# A nanobody at the acidic face of a phage protein

A lone arginine stands among the acidic side chains and tyrosines of this binding site, which lies on a phage protein from Paenibacillaceae. The binder is a nanobody of 123 residues. All structures and binding effects described here are computed, and experiments might show something different.

Target sequence: MSDFTVIFTDDTELAEHEAVNKGYRNDVFVKIQEDYYNLKVYDIVRLKQDFESEVEAYGYYSVEPNLVLVTEVSTDNVMKIIAQLYEDGYFHHLKPVDKKIFDLV

Starting nanobody: QVQLVESGGGLAKPGGSLRLSCVATGTDFSGGNMGWYRQAPGKDRELVAEINHRGRTKYADSVKGRFTISRDDAKNAVYLQMSDLKSEDTAVYYCNIKDDHVRDLEPDTEEYWGQGTRVTVSS

Co-folded model of the target and the binder:
């Protein structure tokens, strides 16, 4: 039994289709106990594009600690990957986000 | 249907401040580039400020140090804080979003514009 919850802040079918076509989403949060963690999820096509743009403009791409590279940024795939990341202790190395960002309720 | 709604325009005195807001609905723009353009009467539309999805900013020389662009992806919003306003800042300000679809058979950039919000700076 997993002790985590996955939250997609924009979980409409249209938003998922757009994310898959763009190869990127940052609406992915994982709640573990009282803490929330954000993931920036890329596919390789989008990551290569952003790398090239950043290097051309600034000379480097600084990889965020919460960047996760996947084959597809679909909701189903991201759910499976988060379960594996949790099992692997990935979130021990991340800083949680400020809870005020959610302004829940 | 994608919609961009600007707000925060109006009348200001020279040296004053205004804050423009643009909220997008109809799709997720967190991966897109967001920006503000302006058009004064009889002139071409010009870039004022742009912010990419990684938070990198670009400003027109005429507004550097006076204007600040920011974004809030959770609210699908982009903002322009305008300070030390001058009469030459008088224009209609337009919100712009450029969104890349890199996984389609023919990758393309979709571009969306708001209806504009008027800023008038006069003594």

Numbering runs sequentially along each chain and follows no antibody scheme. The lone arginine is the target's Arg46, and the nanobody approaches it with three loops, CDR1, CDR2 and CDR3. Each candidate is made from, and compared with, the best design so far, called the working design.

## CDR2 and the target's glutamates

What happens with p.Thr27Ala in CDR1, p.Arg54Val in CDR2 and p.Asp104Glu in CDR3?

The candidate is predicted to diminish binding and has no reliable pose. Binder Arg54 originally forms salt bridges with target Glu54 and Glu64, lies against Tyr61, and hydrogen bonds to that tyrosine and the Ser62 backbone. The other two positions only graze the target, so losing the arginine is the likeliest cause.

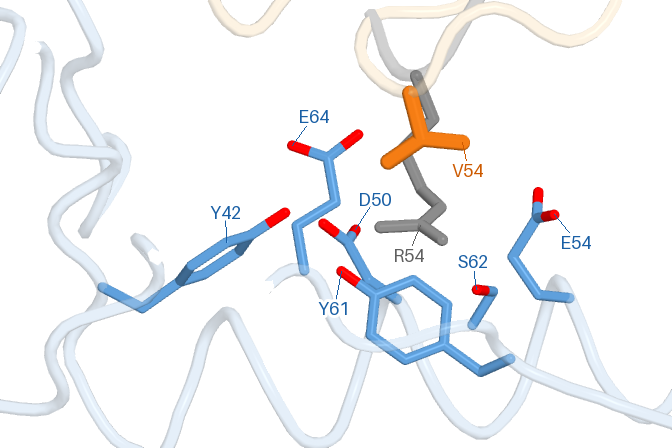
Mutation p.Arg54Val, with the old side chain gray, the new one orange, and target residues including Glu54, Tyr61 and Glu64 blue. These views use one predicted model apiece and draw its polar contacts as dashes; the description keeps to bonds found in a majority of the models.

What if p.Arg54Val comes with p.Arg56Lys and p.Asp104Leu?

This set is computed to be unfavorable, and its placement is uncertain. Binder Arg56 normally pairs with target Glu54 and rests on Tyr58. Lysine preserves that charge, but valine at 54 again offers the glutamates nothing.

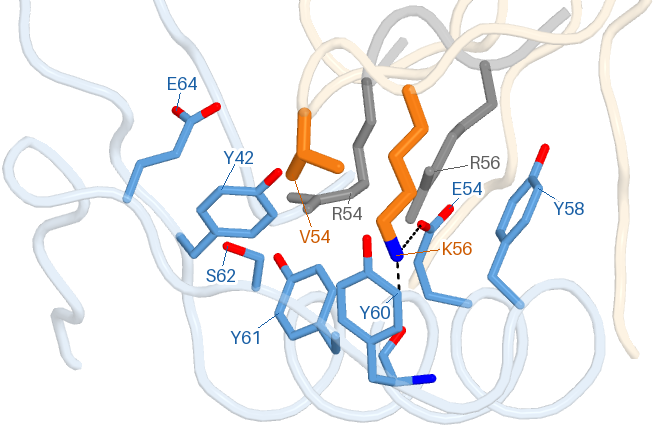
Mutations p.Arg54Val and p.Arg56Lys near target Glu54, Tyr58 and Glu64.

How do p.Gly31Ser in CDR1 and p.Arg54Pro fare?

Together they are predicted to diminish binding, with no dependable pose. Proline removes the arginine's charge and restricts the loop, while serine may disturb the backbone hydrogen bond from binder Gly31 to target Arg46.

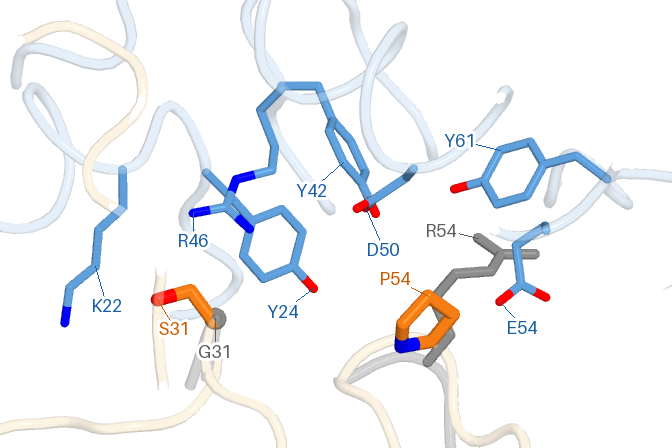
Mutations p.Arg54Pro and p.Gly31Ser with target Arg46, Glu54 and Tyr61.

## Around the target's Arg46 and Gln49

What do p.Asp100Phe and p.His101Gln do in CDR3?

They are predicted to boost binding, and both enter the working design. Binder position 100 trades a hydrogen bond with target Gln49 for packing against Arg46 and Gln49, whose long side chains plausibly suit an aromatic ring. Position 101 loses its hydrogen bond to target Glu18 and merely brushes Asn21. Neither mutation is tested alone.

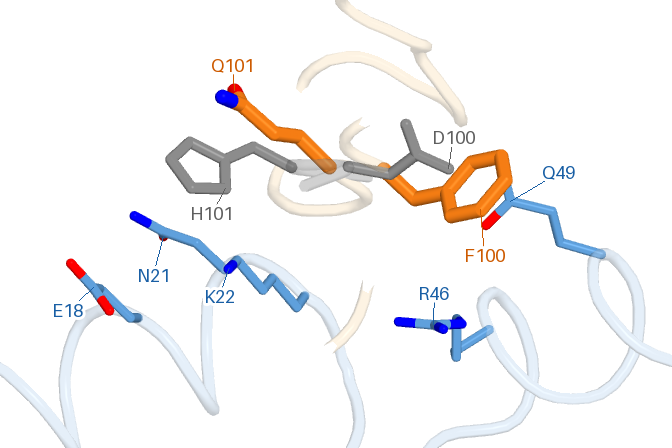
Mutations p.Asp100Phe and p.His101Gln with target Glu18, Asn21, Arg46 and Gln49.

What comes of p.Phe100Tyr, p.Val102Met and p.Pro107Asn, all in CDR3?

Predicted binding is about unchanged, so the working design stays. Tyrosine keeps the ring against target Arg46 and Gln49, and binder Asn107 retains packing on Gln49 but not Val45. Methionine gives up the valine's packing and its backbone hydrogen bond to target Asn21. The contacts do not explain why that costs so little.

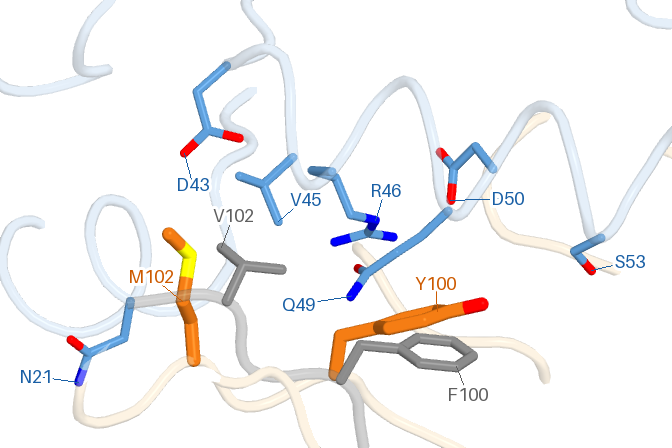
Mutations p.Val102Met and p.Phe100Tyr beside target Asn21, Val45, Arg46 and Gln49.

How does the design respond to p.Asp28Ser in CDR1 with p.Arg54Pro and p.Arg56Lys?

The combination is computed to be strongly unfavorable, and no trustworthy pose emerges. Removing binder Asp28 might ease repulsion from target Asp10 and Glu18, but replacing both arginines that pair with target Glu54 probably outweighs any relief.

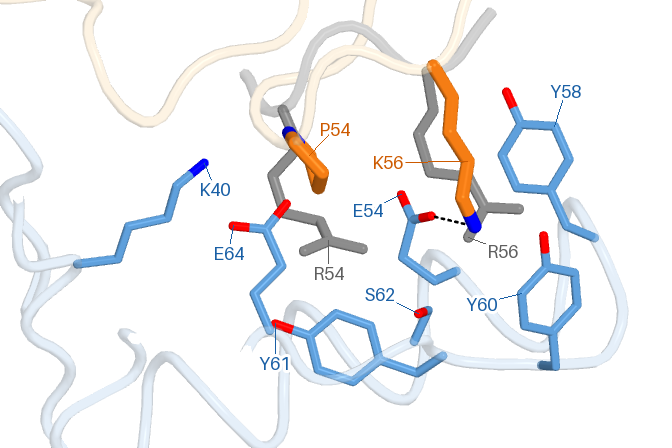
Mutations p.Arg56Lys and p.Arg54Pro among target Glu54, Tyr58, Tyr61 and Glu64.

What about p.Asn33Pro in CDR1 with p.Arg103Glu and p.Leu105Gly in CDR3?

This candidate is computed to be favorable and becomes the working design. Binder Pro33 and Gly105 gain only faint contact with target Ser53 and Val45, respectively, and position 103 loses its light touch on Asn21. The benefit may come from loop shape: binder Phe100 now reaches target Ser53, and new backbone hydrogen bonds join binder Ser30 to target Arg46 and binder Gln101 to target Gln49.

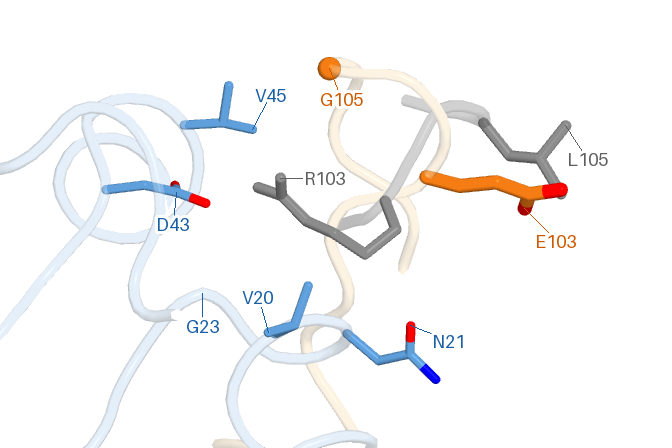
Mutations p.Arg103Glu and p.Leu105Gly near target Asn21, Asp43 and Val45.

What follows from p.His53Phe in CDR2 with p.Phe100Tyr and p.Thr109Leu in CDR3?

They are predicted to diminish binding sharply, leaving the pose unresolved. Binder His53 hydrogen bonds to target Tyr42 and Asp50, which a phenylalanine side chain cannot do. That loss is the main suspect, since tyrosine at 100 is tolerated in an earlier candidate and binder Thr109 only skims target Gln49.

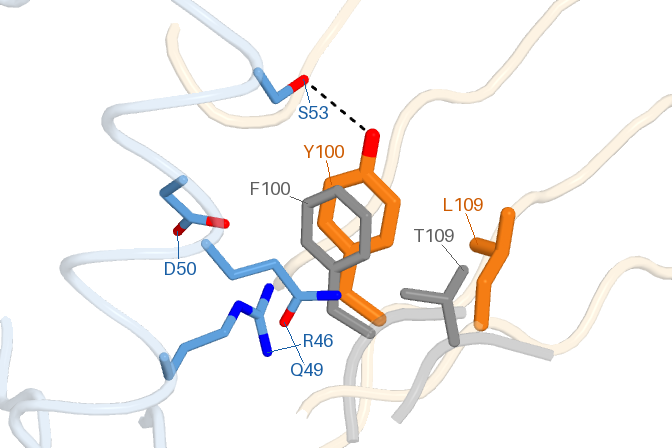
Mutations p.Phe100Tyr and p.Thr109Leu with target Arg46, Gln49, Asp50 and Ser53.

Where do p.Arg56Ile and p.Thr57Pro in CDR2 lead alongside p.Phe100Met?

The result is computed to be very unfavorable, without a reliable structure. Isoleucine cannot reproduce binder Arg56's salt bridge to target Glu54, and methionine lacks the flat ring that covers target Arg46, Gln49 and Ser53. Proline may also distort CDR2.

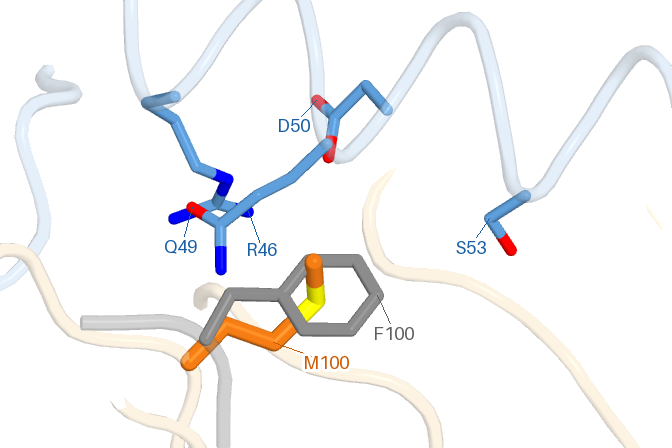
Mutation p.Phe100Met facing target Arg46, Gln49, Asp50 and Ser53.

What is the effect of p.Phe29Leu and p.Met34Lys in CDR1 with p.Pro107Gly?

The trio is predicted to boost binding and is carried into the working design. Neither CDR1 position steadily touches the target before or after, and glycine loosens the proline's packing on target Val45 and Gln49. Yet binder Phe100 gains contact with target Asp50, and binder Val102 with target Gly23 and Asp43. A more flexible CDR3 may settle better, though the three effects cannot be separated.

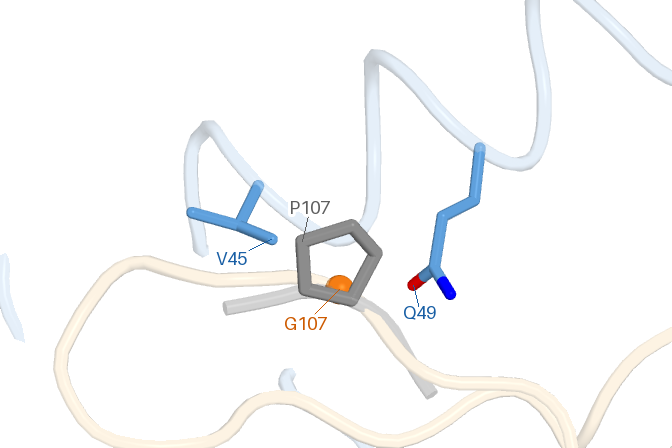
Mutation p.Pro107Gly beside target Val45 and Gln49.

## The flanks, from target Lys22 to Tyr58

How do p.Asp28Gly, p.Arg54Pro and p.Arg56Ser play out?

They are computed to be highly unfavorable, with no convincing pose. By now binder Asp28 forms a salt bridge with target Lys22, while the arginines engage target Glu54 and Glu64. Removing all three charges probably loosens both flanks at once.

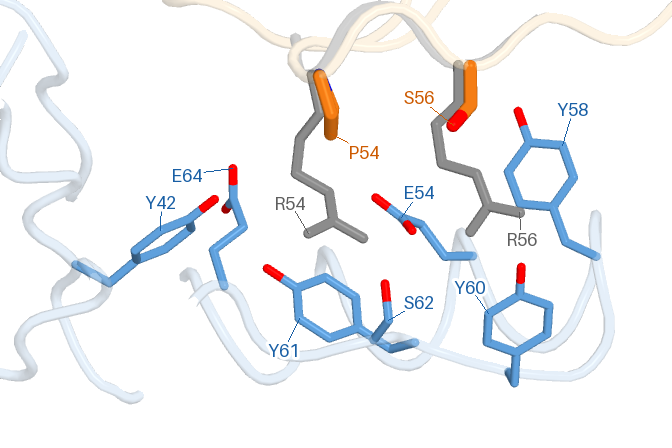
Mutations p.Arg54Pro and p.Arg56Ser, laid onto the working design's pose, near target Glu54, Tyr58 and Glu64.

What changes with p.Pro33Asp, p.Gln101Asn and p.Gly107Pro?

These mutations are predicted to diminish binding greatly. Binder Asp33, like the proline, just brushes target Ser53. The shorter Asn101 keeps its backbone bond to target Gln49 but loses packing on Asn21. Proline at 107 restores packing on target Val45 and Gln49, while binder Thr27 loses its hydrogen bond and Asp28 its salt bridge to target Lys22. A local gain can thus accompany a poorer fit overall.

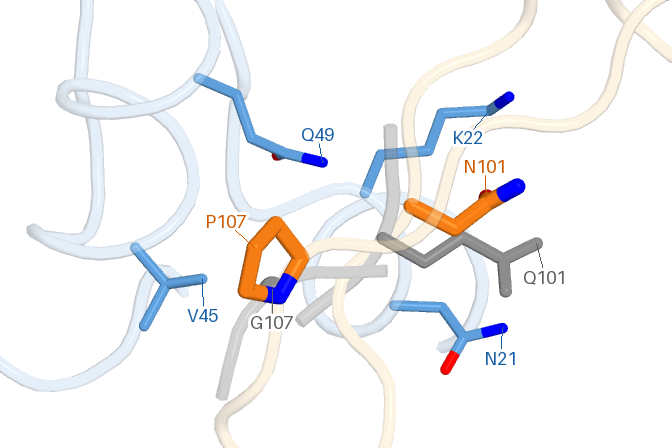
Mutations p.Gln101Asn and p.Gly107Pro with target Asn21, Lys22, Val45 and Gln49.

What do p.Ser30Trp and p.Gly32Glu in CDR1 bring with p.Phe100Asp?

The change is computed to be strongly unfavorable, and the pose is uncertain. Binder Ser30 fits against target Tyr24 and binder Gly32 lies by target Arg46, so larger residues may crowd the loop. Aspartate at 100 removes the ring and would put a negative charge near target Asp50.

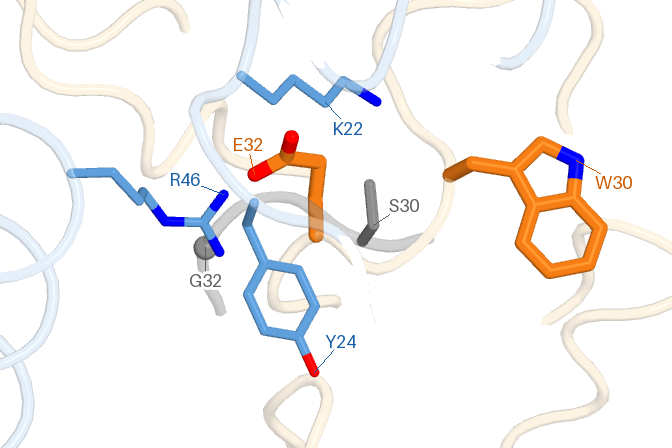
Mutations p.Ser30Trp and p.Gly32Glu, laid onto the working design's pose, with target Lys22, Tyr24 and Arg46.

How does p.Glu50Tyr in CDR2 combine with p.Phe100Tyr and p.Gln101Met?

The candidate is predicted to diminish binding markedly. Binder Tyr50 gains a hydrogen bond to target Ser53, but the ring at 100 no longer lies against Ser53 or Asp50, perhaps because the two tyrosines compete for room. Methionine also loses the glutamine's packing on target Asn21 and backbone bond to Gln49.

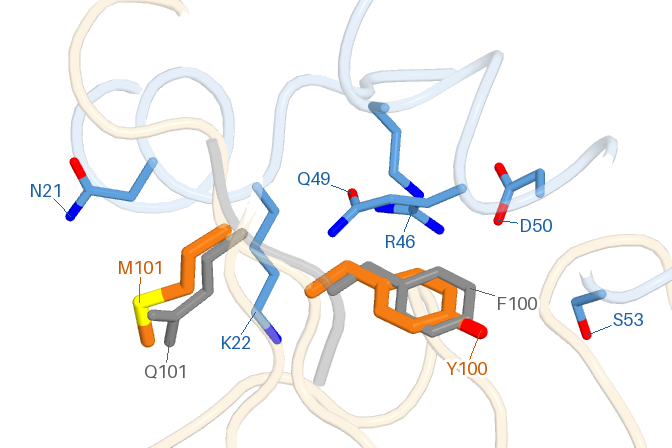
Mutations p.Phe100Tyr and p.Gln101Met near target Asn21, Gln49, Asp50 and Ser53.

What results from p.Asn52Val in CDR2 and p.Gly105Asp?

This pair is computed to be very unfavorable. Valine rests against target Glu54 and Tyr58 but cannot supply the asparagine's hydrogen bond to Glu54, and covering a charge with a nonpolar group may be costly. Binder Asp105, like the glycine, hardly meets target Val45. Elsewhere, binder Gly31 loses its bond to target Arg46.

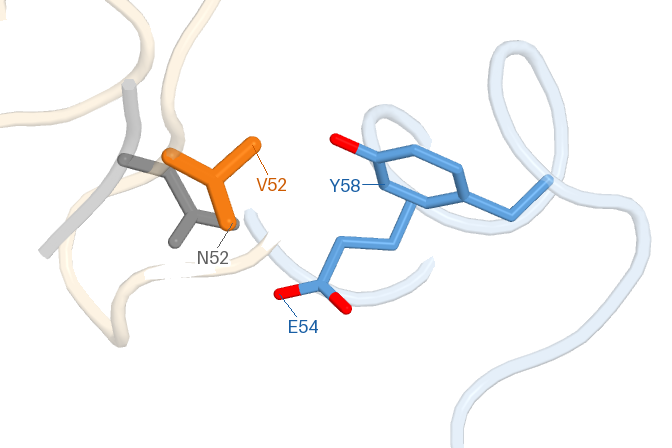
Mutation p.Asn52Val beside target Glu54 and Tyr58.

What happens when CDR1 takes p.Ser30Gly, p.Gly32Asp and p.Pro33His?

The three are predicted to diminish binding substantially. Binder Asp32 gains a salt bridge to target Lys22, but binder Thr27 and Asp28 lose hydrogen bonds to that lysine, suggesting a rearranged loop. Glycine at 30 keeps little of the serine's contact with target Tyr24, and histidine only grazes target Arg46, Asp50 and Ser53.

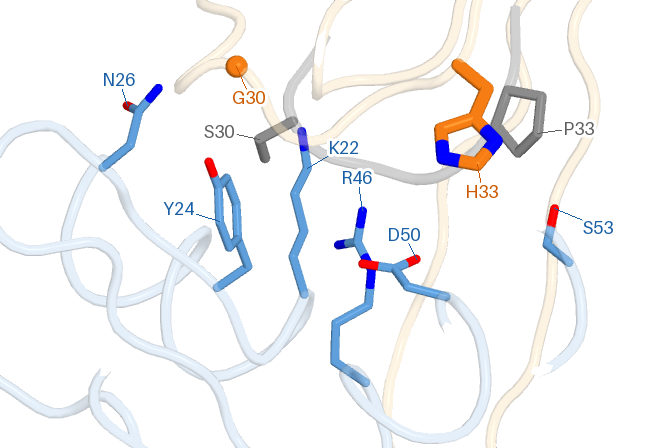
Mutations p.Ser30Gly and p.Pro33His with target Tyr24, Arg46, Asp50 and Ser53.

How does p.Gly26Tyr in CDR1 fare with p.Asn52Val and p.Val102Thr?

The set is computed to be highly unfavorable. Threonine keeps binder Val102's contacts and adds hydrogen bonds to target Asp43 and the Val20 and Asn21 backbones, while position 26 still makes no steady contact. Valine at 52 again forfeits the bond to target Glu54, making it a recurring suspect, though it is never tested alone.

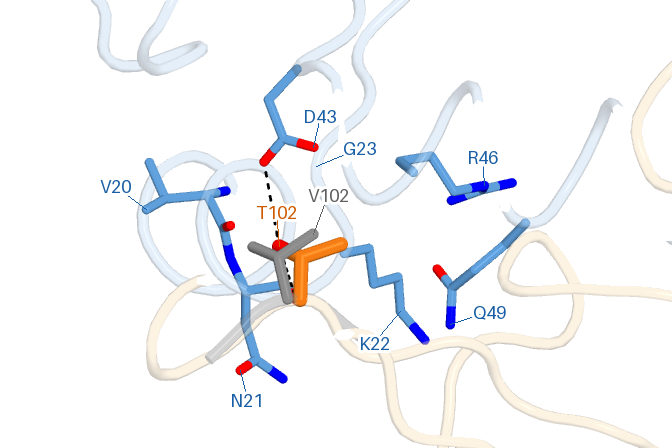
Mutation p.Val102Thr among target Val20, Asn21, Gly23 and Asp43.

What about p.Asp28Glu, p.Asn52Tyr and p.Arg56His?

They are predicted to diminish binding severely, and no clear pose forms. Glutamate preserves the charge facing target Lys22, so the CDR2 mutations seem likelier causes. Both replace partners of target Glu54, one with a bulky ring and the other with a shorter, mostly neutral side chain.

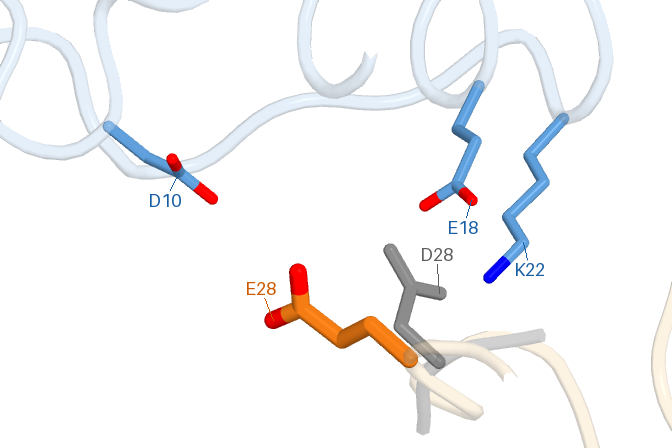
Mutation p.Asp28Glu near target Asp10, Glu18 and Lys22.

What do p.Gly31His and p.Gly105Val do together?

The pair is computed to be strongly unfavorable. Histidine keeps the backbone bond to target Arg46 and adds packing on Lys22, while valine stays at the edge of target Val45. However, binder Ser30 loses its hold on target Tyr24 and Arg46, and binder Asp28 loses its salt bridge. The added bulk may displace CDR1.

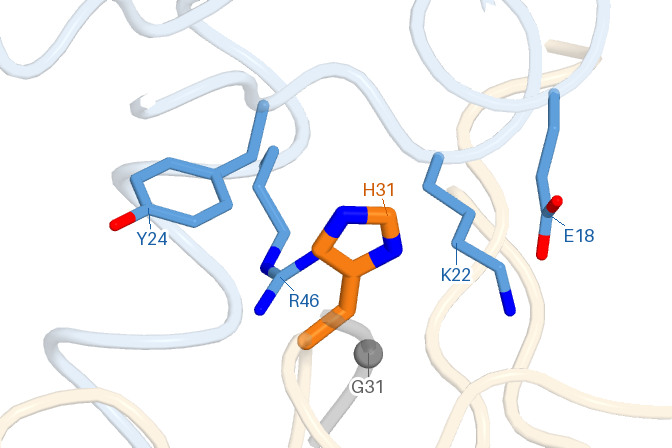
Mutation p.Gly31His with target Glu18, Lys22, Tyr24 and Arg46.

## The whole interface

The best design carries p.Phe29Leu, p.Asn33Pro, p.Met34Lys, p.Asp100Phe, p.His101Gln, p.Arg103Glu, p.Leu105Gly and p.Pro107Gly. Together they are predicted to boost binding greatly over the start, and the interface is modelled with confidence.

Final nanobody: QVQLVESGGGLAKPGGSLRLSCVATGTDLSGGPKGWYRQAPGKDRELVAEINHRGRTKYADSVKGRFTISRDDAKNAVYLQMSDLKSEDTAVYYCNIKDFQVEDGEGDTEEYWGQGTRVTVSS

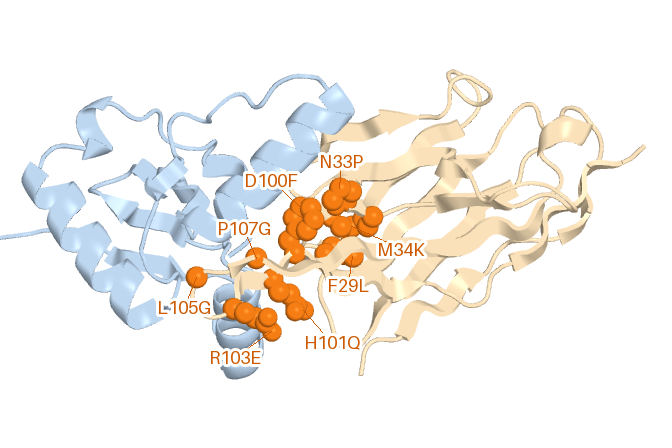
The final complex, with the target pale blue, the binder pale orange and side chains that differ from the start as orange spheres.

The predictions favor a binder that meets the target's acidic patch with positive charges and hydrogen bond donors. Binder Arg54, Arg56 and Asn52 surround target Glu54, with Arg54 also reaching Glu64, while binder His53 bonds to target Tyr42 and Asp50. Every candidate replacing one of these four fares worse, though always with other mutations present.

In CDR3, the predictions favor an aromatic ring at 100 against target Arg46 and Gln49, with Gln101 and a compact Val102 beside target Asn21, and flexible glycines at 105 and 107. In CDR1, they favor small residues at 30 to 32, letting the backbone approach target Arg46, and Thr27 and Asp28 facing target Lys22. They argue against crowding CDR1, stripping charge or polarity from CDR2, and adding one contact at the expense of its neighbors.